The target was an esterase from Aneurinibacillus. Its binding site was a mostly helical surface where nonpolar side chains lay among charged and polar ones, and the binder was a 65-residue miniprotein. All structures and effects on binding described here were inferred by computation, and none was observed experimentally.

Target sequence: MLLNIHGFSSSGTNAKYTFLRSVFPEETIVSFDLPIEPRAAIRELEQSIEKHKTEPILLVGSSLGGFYAYYLSVKYDCHAALLNPSLMPFATLMDCLGENTNYDTGEPFVFTEGHIKQLRDMFQEIYLEGNHALLHVFVCEDDERLDHTQTRKMLKGCGTFVSFPNGGHRFAELERIQDTMSHIYAALIK

Starting binder sequence: GPRKLSRSERSSLMVVANARLPKEDFDILLKFMAKYRNDPEVFNVAPPEVQRLYLAIHNEAMRRR

Modelled complex:
């Protein structure tokens, strides 16, 4: 089973979901709209992991969803594919405090200081937990929001690290990772 | 003096704050930064202890860049 974990201001029907469905047409892909509260988002993702715990699981997360996938990989020993992950979202989402509009759905939502505090607490829970061998990291070096030199440093020892010179924060040209994603998942089900 | 920070500079501040500060002081700085990002002049009316907290973290964050 693949669990798609969308980023900030996104939805379960994002471009990553469409990509995963094209690469894995016969596999179960779970993807849904997450609550904005980080602890509530984690609780819903944990319910999906628990429901499928008897089968191989690959977490797939982009941006803030990459942080959630990393967090859950540490807590549940799941393999995770991280696309342009935001590993310190308490810092990088500081500018998103207040009123927002969901990019995919157009729905209004509020991002609060309490949400940032939860993200910081979650980071503190895992930043010393060092088994990165389950992580498969894909970055665009021209990401306008995130410094992936820091991503590379923080995730030293990961199972896969692939970088591209372009693609931006939204990770354009997802087909470039299709074969690598297929090999990662094939290894899990063996 | 109070100046508008870039997105990258504000992120760096919060990274340093997380590394250096206990939770109570991180929460104080977060509350200050939520206002400061839109209006740097809030520095001039902040309590002296908040001013000192901001400057210490700002100066370390700028050295690390």
């Amino acid at each position: 089973m693949l669990l798609n974990i969308h980023g900030f201001s996104s939805s379960g029907t994002n471009a990553k979901y469409t990509f995963l469905r094209s690469v894995f047409p016969e596999e179960t892909i779970v993807s849904f709209d997450l609550p904005i509260e980080p602890r509530a988002a984690i609780r819903e993702l944990e319910q999906s992991i628990e429901k499928h715990k008897t089968e191989p699981i690959l977490l797939v997360g982009s941006s803030l969803g990459g942080f959630y996938a990393y967090y859950l990989s540490v807590k549940y020993d799941c393999h995770a594919a991280l696309l342009n992950p935001s590993l310190m979202p308490f810092a990088t989402l500081m500018d998103c405090l207040g009123e927002n509009t969901n990019y995919d759905t157009g729905e209004p939502f509020v991002f609060t200081e309490g949400h940032i505090k939860q993200l910081r607490d979650m980071f503190q829970e895992i930043y010393l937990e060092g088994n990165h061998a389950l992580l498969h990291v894909f970055v665009c070096e021209d990401d306008e929001r995130l410094d992936h030199t820091q991503t590379r440093k923080m995730l030293k020892g990961c199972g896969t690290f692939v970088s591209f010179p372009n693609g931006g924060h939204r990770f354009a040209e997802l087909e470039r990772i299709q074969d690598t994603m297929s090999h990662i998942y094939a290894a899990l089900i063996k | 003096g109070p100046r508008k920070l870039s997105r990258s500079e504000r992120s760096s501040l919060m990274v340093v704050a997380n590394a250096r500060l206990p939770k109570e002081d991180f929460d104080i700085l977060l509350k200050f930064m939520a206002k400061y990002r839109n209006d740097p002049e809030v520095f001039n009316v902040a309590p002296p202890e908040v001013q000192r907290l901001y400057l210490a973290i700002h100066n370390e964050a700028m050295r690390r860049r």

The binder's first helix lay against target Met88, Phe90, Ala91, Met94 and Asp95 and reached Arg120 and Gln124. Its second helix shared part of that surface and also met target Leu97, Glu113, Ile116, Lys117 and Asp121. Each candidate carried replacements in the binder and was compared with its parent, the best design up to that point.

## Candidate 1: positions 30 and 37

Leu30 to Arg with Arg37 to Ile came out far behind in the prediction, with no reliable placement on the target. In the parent, Leu30 packed against target Met94, Glu113, Ile116 and Lys117, while Arg37 hydrogen-bonded to the backbone of target Leu97. Either crowding a charge into the packed site or removing the hydrogen bond could have been responsible.

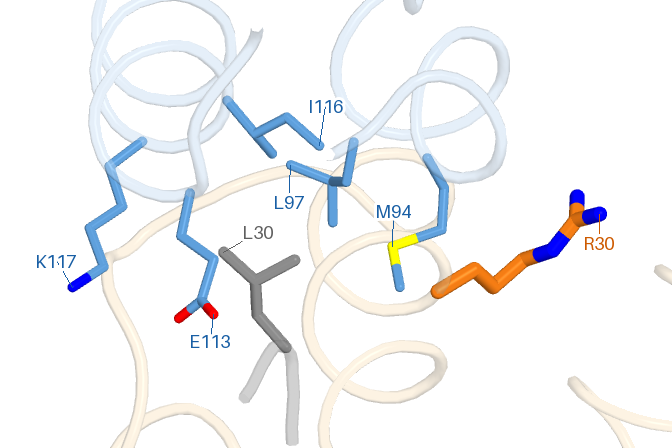
Leu30 to Arg is overlaid on the parent's pose (old side chain gray, new orange), with target Met94, Glu113, Ile116 and Lys117 in blue. These views use one predicted model apiece and draw its polar contacts as dashes; the text follows the consensus of the predictions, so the two can differ.

## Candidate 2: position 22

Pro22 to Ala gave a large predicted loss and left the binding geometry uncertain. This loop proline only grazed target Arg120, so contacts explained little. Its ring may have restrained the turn between the binder's first two helices.

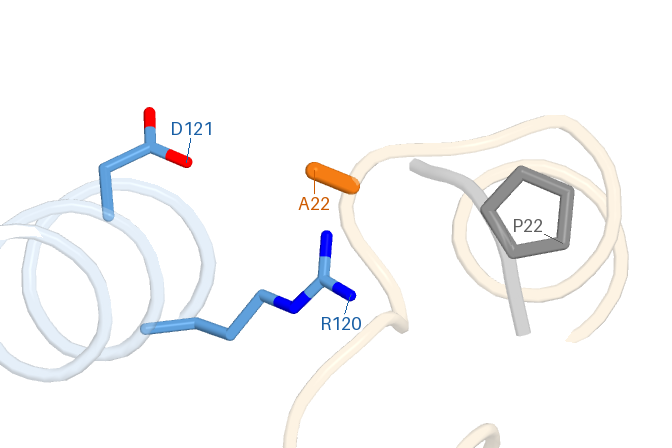
Pro22 to Ala is overlaid on the parent's pose near target Arg120 and Asp121.

## Candidate 3: position 18

Asn18 to Asp came out far behind in the prediction, without a dependable complex. Asn18 had rested on target Phe90 and hydrogen-bonded to target Arg120 and Gln124. Aspartate has nearly the same shape, but its charged side chain cannot donate a hydrogen bond and is costly to remove from water, which probably outweighed any attraction to the arginine.

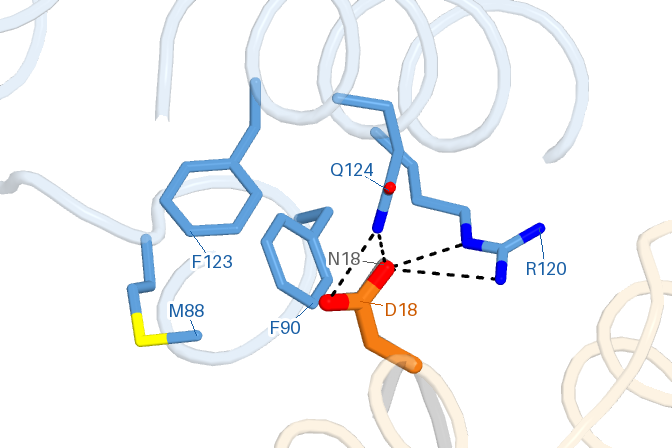
Asn18 to Asp is shown with target Phe90, Arg120 and Gln124.

## Candidate 4: positions 33 and 39

Met33 to Leu with Asp39 to Asn brought a large predicted loss, and the binder could not be placed with confidence. Met33 had leaned on target Met94, whereas Asp39, in a binder loop, had no lasting target contact. The two effects could not be separated.

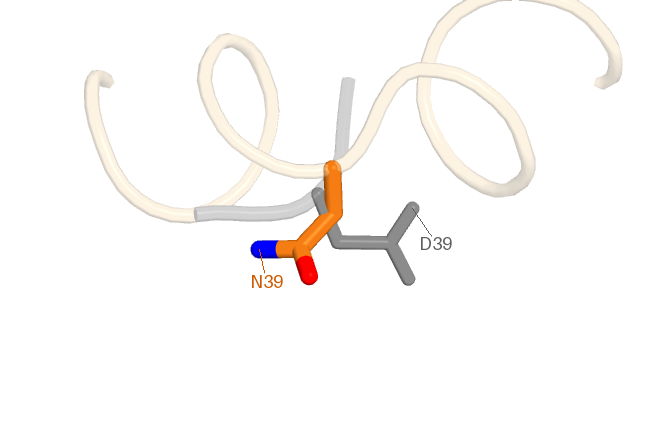
Asp39 to Asn is overlaid on the parent's pose, with no target residue close enough to draw.

## Candidate 5: position 10

Arg10 to Val came out far ahead in the prediction and became the parent. This first-helix position exchanged a salt bridge with target Asp95 for packing against target Met94, and binder Arg37 gained a hydrogen bond to that methionine's backbone. Exposed salt bridges compete with water, so a compact nonpolar contact may have been worth more.

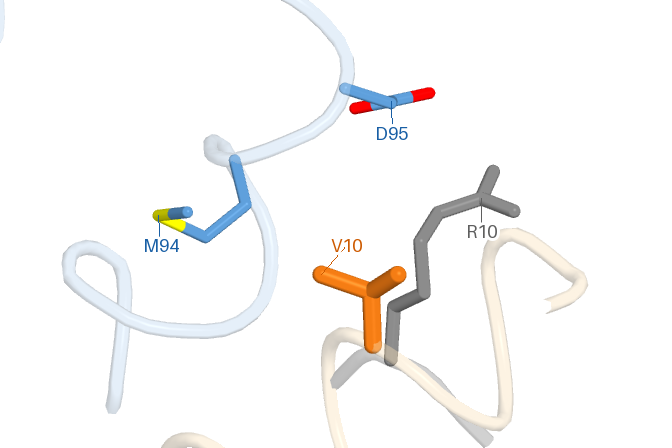
Arg10 to Val is shown with target Met94 and Asp95.

## Candidate 6: positions 7 and 15

Arg7 to Tyr with Val15 to Phe produced a large predicted loss. Arg7 had touched target Asp95 near the like charge of target Arg145. The tyrosine packed against both and against target Thr92, hydrogen-bonding to the backbones of Thr92 and Arg145. Binder position 15 stayed against target Met88. These apparently favorable contacts did not explain the loss, although two bulky rings may have strained the fit of the first helix.

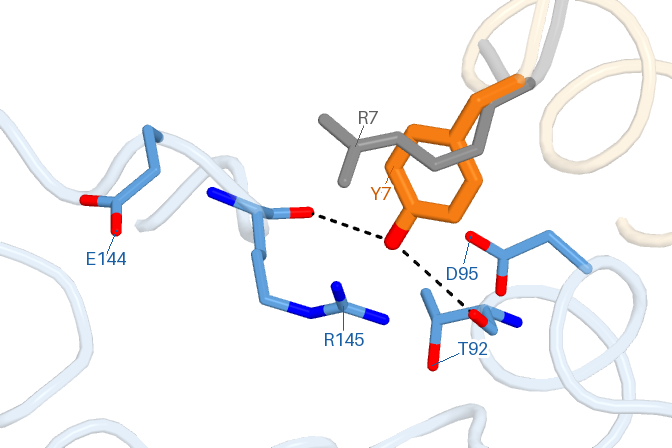
Arg7 to Tyr is shown with target Thr92, Asp95 and Arg145.

## Candidate 7: positions 18 and 37

Asn18 to Asp with Arg37 to Ile fell far behind in the prediction, with no trustworthy arrangement. The parent's Asn18 contacted target Phe90, Arg120, Phe123 and Gln124, and its Arg37 hydrogen-bonded to the backbones of target Met94 and Leu97. Because Asp18 alone had already been very costly, little could be concluded about Ile37.

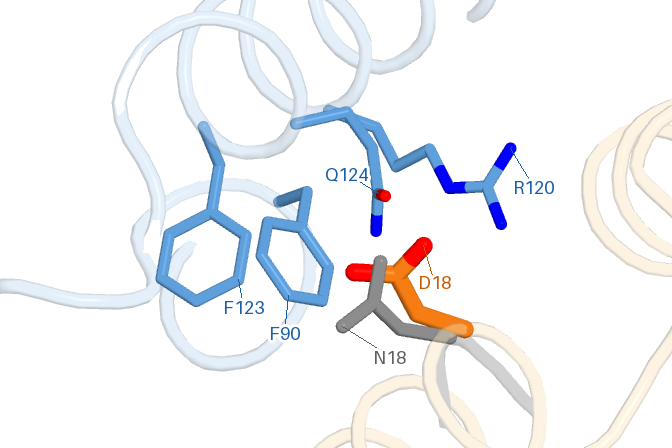
Asn18 to Asp is overlaid on the parent's pose among target Phe90, Arg120, Phe123 and Gln124.

## Candidate 8: positions 7 and 30

For Arg7 to Lys with Leu30 to Phe, the predicted loss was large and the docking uncertain. Lysine preserved the positive charge that had lain beside target Asp95. The likelier cause was therefore the phenylalanine, perhaps too large for the space between target Met94 and Ile116, though neither replacement was tested alone.

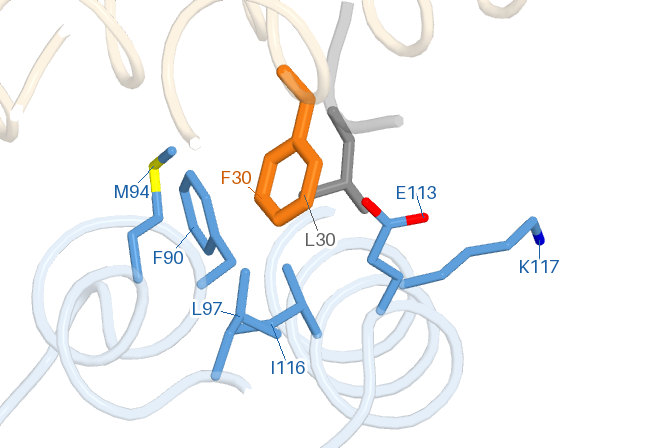
Leu30 to Phe is shown with target Met94, Glu113, Ile116 and Lys117.

## Candidate 9: positions 18 and 23

Asn18 to Ile with Lys23 to Ile came out far behind in the prediction and yielded no convincing complex. Isoleucine could reproduce neither the side-chain hydrogen bonds of binder Asn18 nor the salt bridge from binder Lys23 to target Asp121. This end of the site appeared to need polar partners.

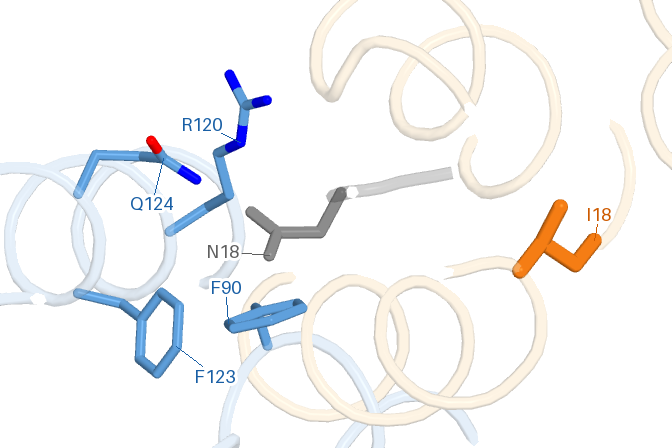
Asn18 to Ile is overlaid on the parent's pose among target Phe90, Arg120, Phe123 and Gln124.

## Candidate 10: position 26

Phe26 to Tyr caused a large predicted loss, leaving the binder's position unresolved. Phe26, in the second helix, had packed against target Phe90 and Arg120. Tyrosine added only a hydroxyl, suggesting that the site lacked either room or a hydrogen-bond partner for it.

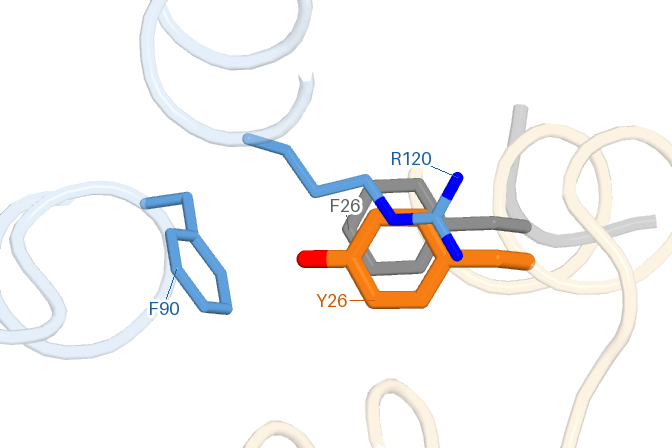
Phe26 to Tyr is shown with target Phe90 and Arg120.

## Candidate 11: positions 21 and 30

Leu21 to Glu with Leu30 to Val ended far behind in the prediction, with no secure placement. Binder Leu21 had hydrogen-bonded to target Arg120 through its backbone, which glutamate could also do, but the added charge may have disturbed the loop. The shorter valine may also have underfilled the space beside target Met94 and Ile116.

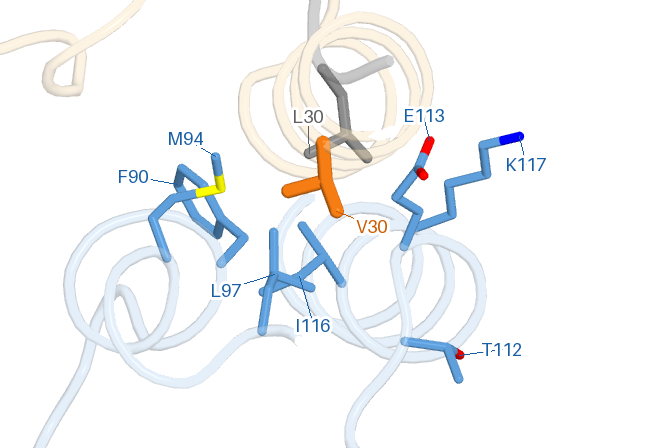
Leu30 to Val is overlaid on the parent's pose near target Met94, Glu113, Ile116 and Lys117.

## Candidate 12: positions 10 and 26

Val10 to Met with Phe26 to Asn led to a large predicted loss and an ill-defined complex. Methionine was still nonpolar, like the valine that had met target Met94. Asparagine, however, could hardly cover target Phe90 and Arg120 as the ring had, making it the more plausible cause.

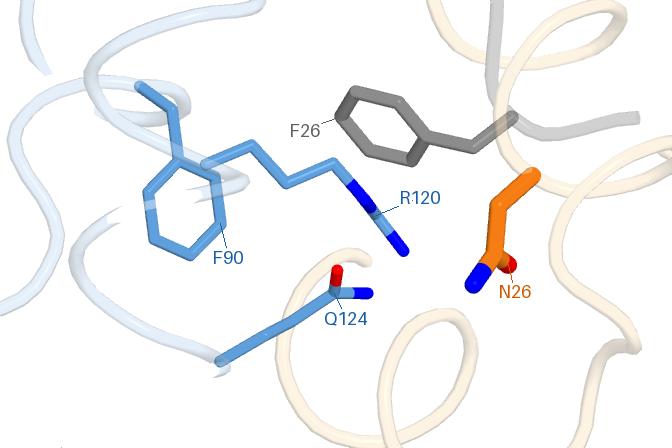
Phe26 to Asn is shown with target Phe90, Arg120 and Gln124.

## Candidate 13: positions 33 and 38

Met33 to Leu with Asn38 to Lys came out ahead in the prediction, and both were carried forward. Position 33 only brushed target Met94 before and after, while Lys38 made a marginal contact with target Leu97 where asparagine had no steady partner. Such faint contacts did not explain the gain, although both new residues favor helices and may have steadied the second one. Leu33 had also appeared in candidate 4, so its companion replacement or its parent evidently mattered.

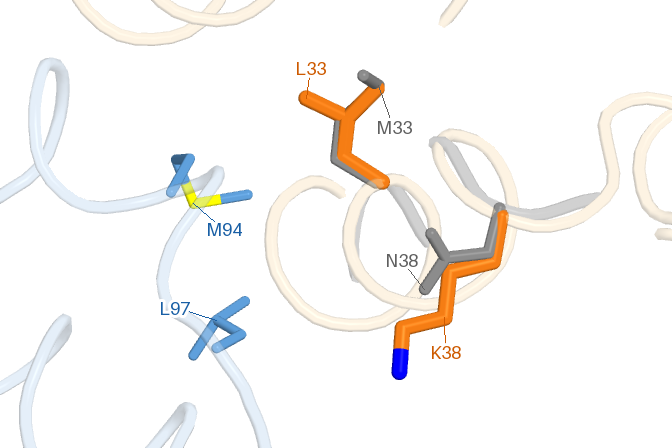
Met33 to Leu and Asn38 to Lys are shown with target Met94 and Leu97.

## Candidate 14: positions 15 and 18

Val15 to Ala with Asn18 to Gln gave a predicted loss. Ala15 still touched target Met88, and Gln18 still lay against target Phe90 and Phe123. However, the hydrogen bonds to target Arg120 disappeared, leaving a backbone hydrogen bond with target Gln124. The longer amide probably fitted less well, though the smaller alanine may have contributed.

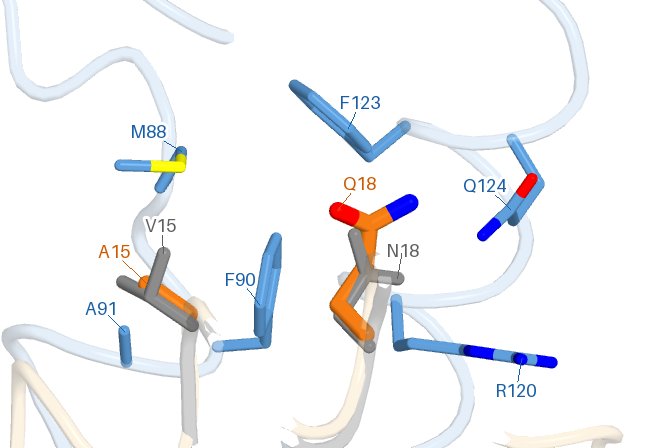
Asn18 to Gln and Val15 to Ala are shown with target Met88, Phe90, Arg120 and Gln124.

## Candidate 15: positions 33 and 45

Leu33 to Phe with Val45 to Ala came out behind in the prediction. The ring packed more fully against target Met94, but binder Ser11 lost its contact with target Ala91. Position 45, in the third helix, had no steady target contact in either form. Either replacement might have shifted the binder's helices.

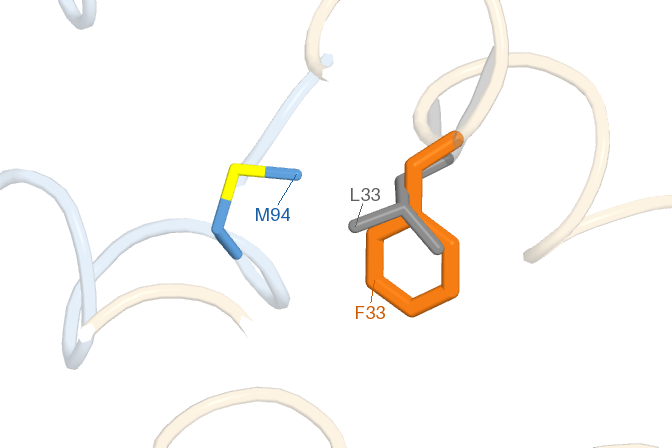
Leu33 to Phe is shown with target Met94.

## Candidate 16: positions 19 and 31

Ala19 to Glu with Lys31 to Ser delivered a predicted gain, and both were kept. Lys31 had scarcely reached target Glu113 despite their opposite charges, whereas Ser31 hydrogen-bonded to it. Binder position 19 made no lasting target contact before or after. The new bond was a plausible explanation, but the serine was not tested alone.

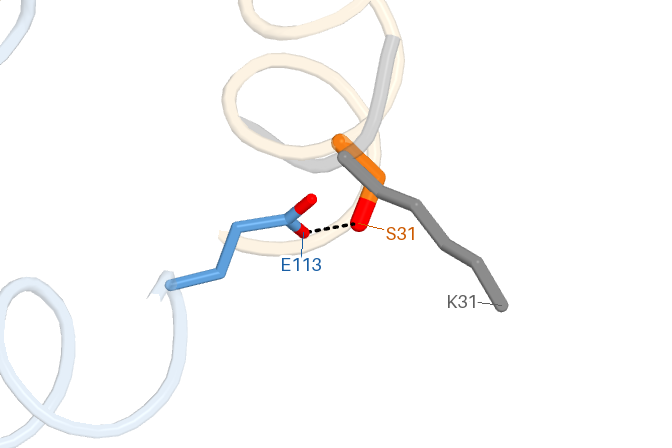
Lys31 to Ser is shown with target Glu113.

## The resulting design

Candidate 16 was the best overall, far ahead of the start in the prediction and with a confidently modelled interface. It carried Arg10 to Val, Ala19 to Glu, Lys31 to Ser, Met33 to Leu and Asn38 to Lys.

Final binder sequence: GPRKLSRSEVSSLMVVANERLPKEDFDILLSFLAKYRKDPEVFNVAPPEVQRLYLAIHNEAMRRR

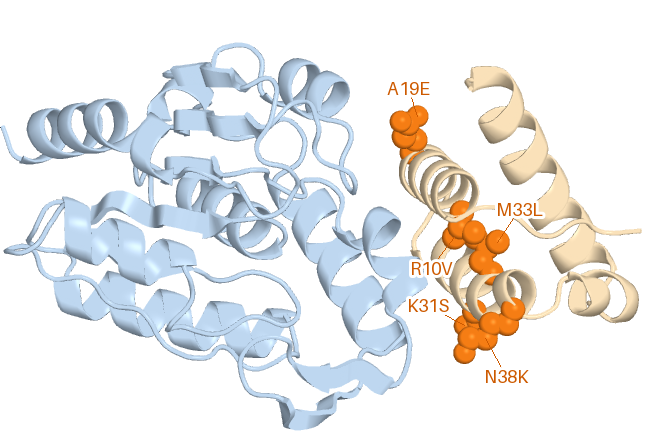
The final complex is shown with the target pale blue, the binder pale orange and side chains differing from the start as orange spheres.

The predictions favored a closely fitted nonpolar center, with binder Val10 against target Met94, Phe26 against target Phe90 and Arg120, and Leu30 beside target Met94 and Ile116. Binder Ser11, Met14 and Val15 extended the packing over target Ala91 and Met88. At binder position 18, they favored the short neutral amide of asparagine, bonded to target Arg120 and Gln124. The preferred design also paired binder Lys23 with target Asp121, Ser31 with target Glu113 and Arg37 with the target backbone, although none of these contributions was isolated.

The predictions argued most directly against aspartate at binder position 18, tyrosine at 26 and exchanging the loop's Pro22 for alanine. On the weaker evidence of paired replacements, they also discouraged a longer or nonpolar side chain at 18, aromatic rings at 7 and 15 together, and a charged, bulkier or shorter substitute for Leu30.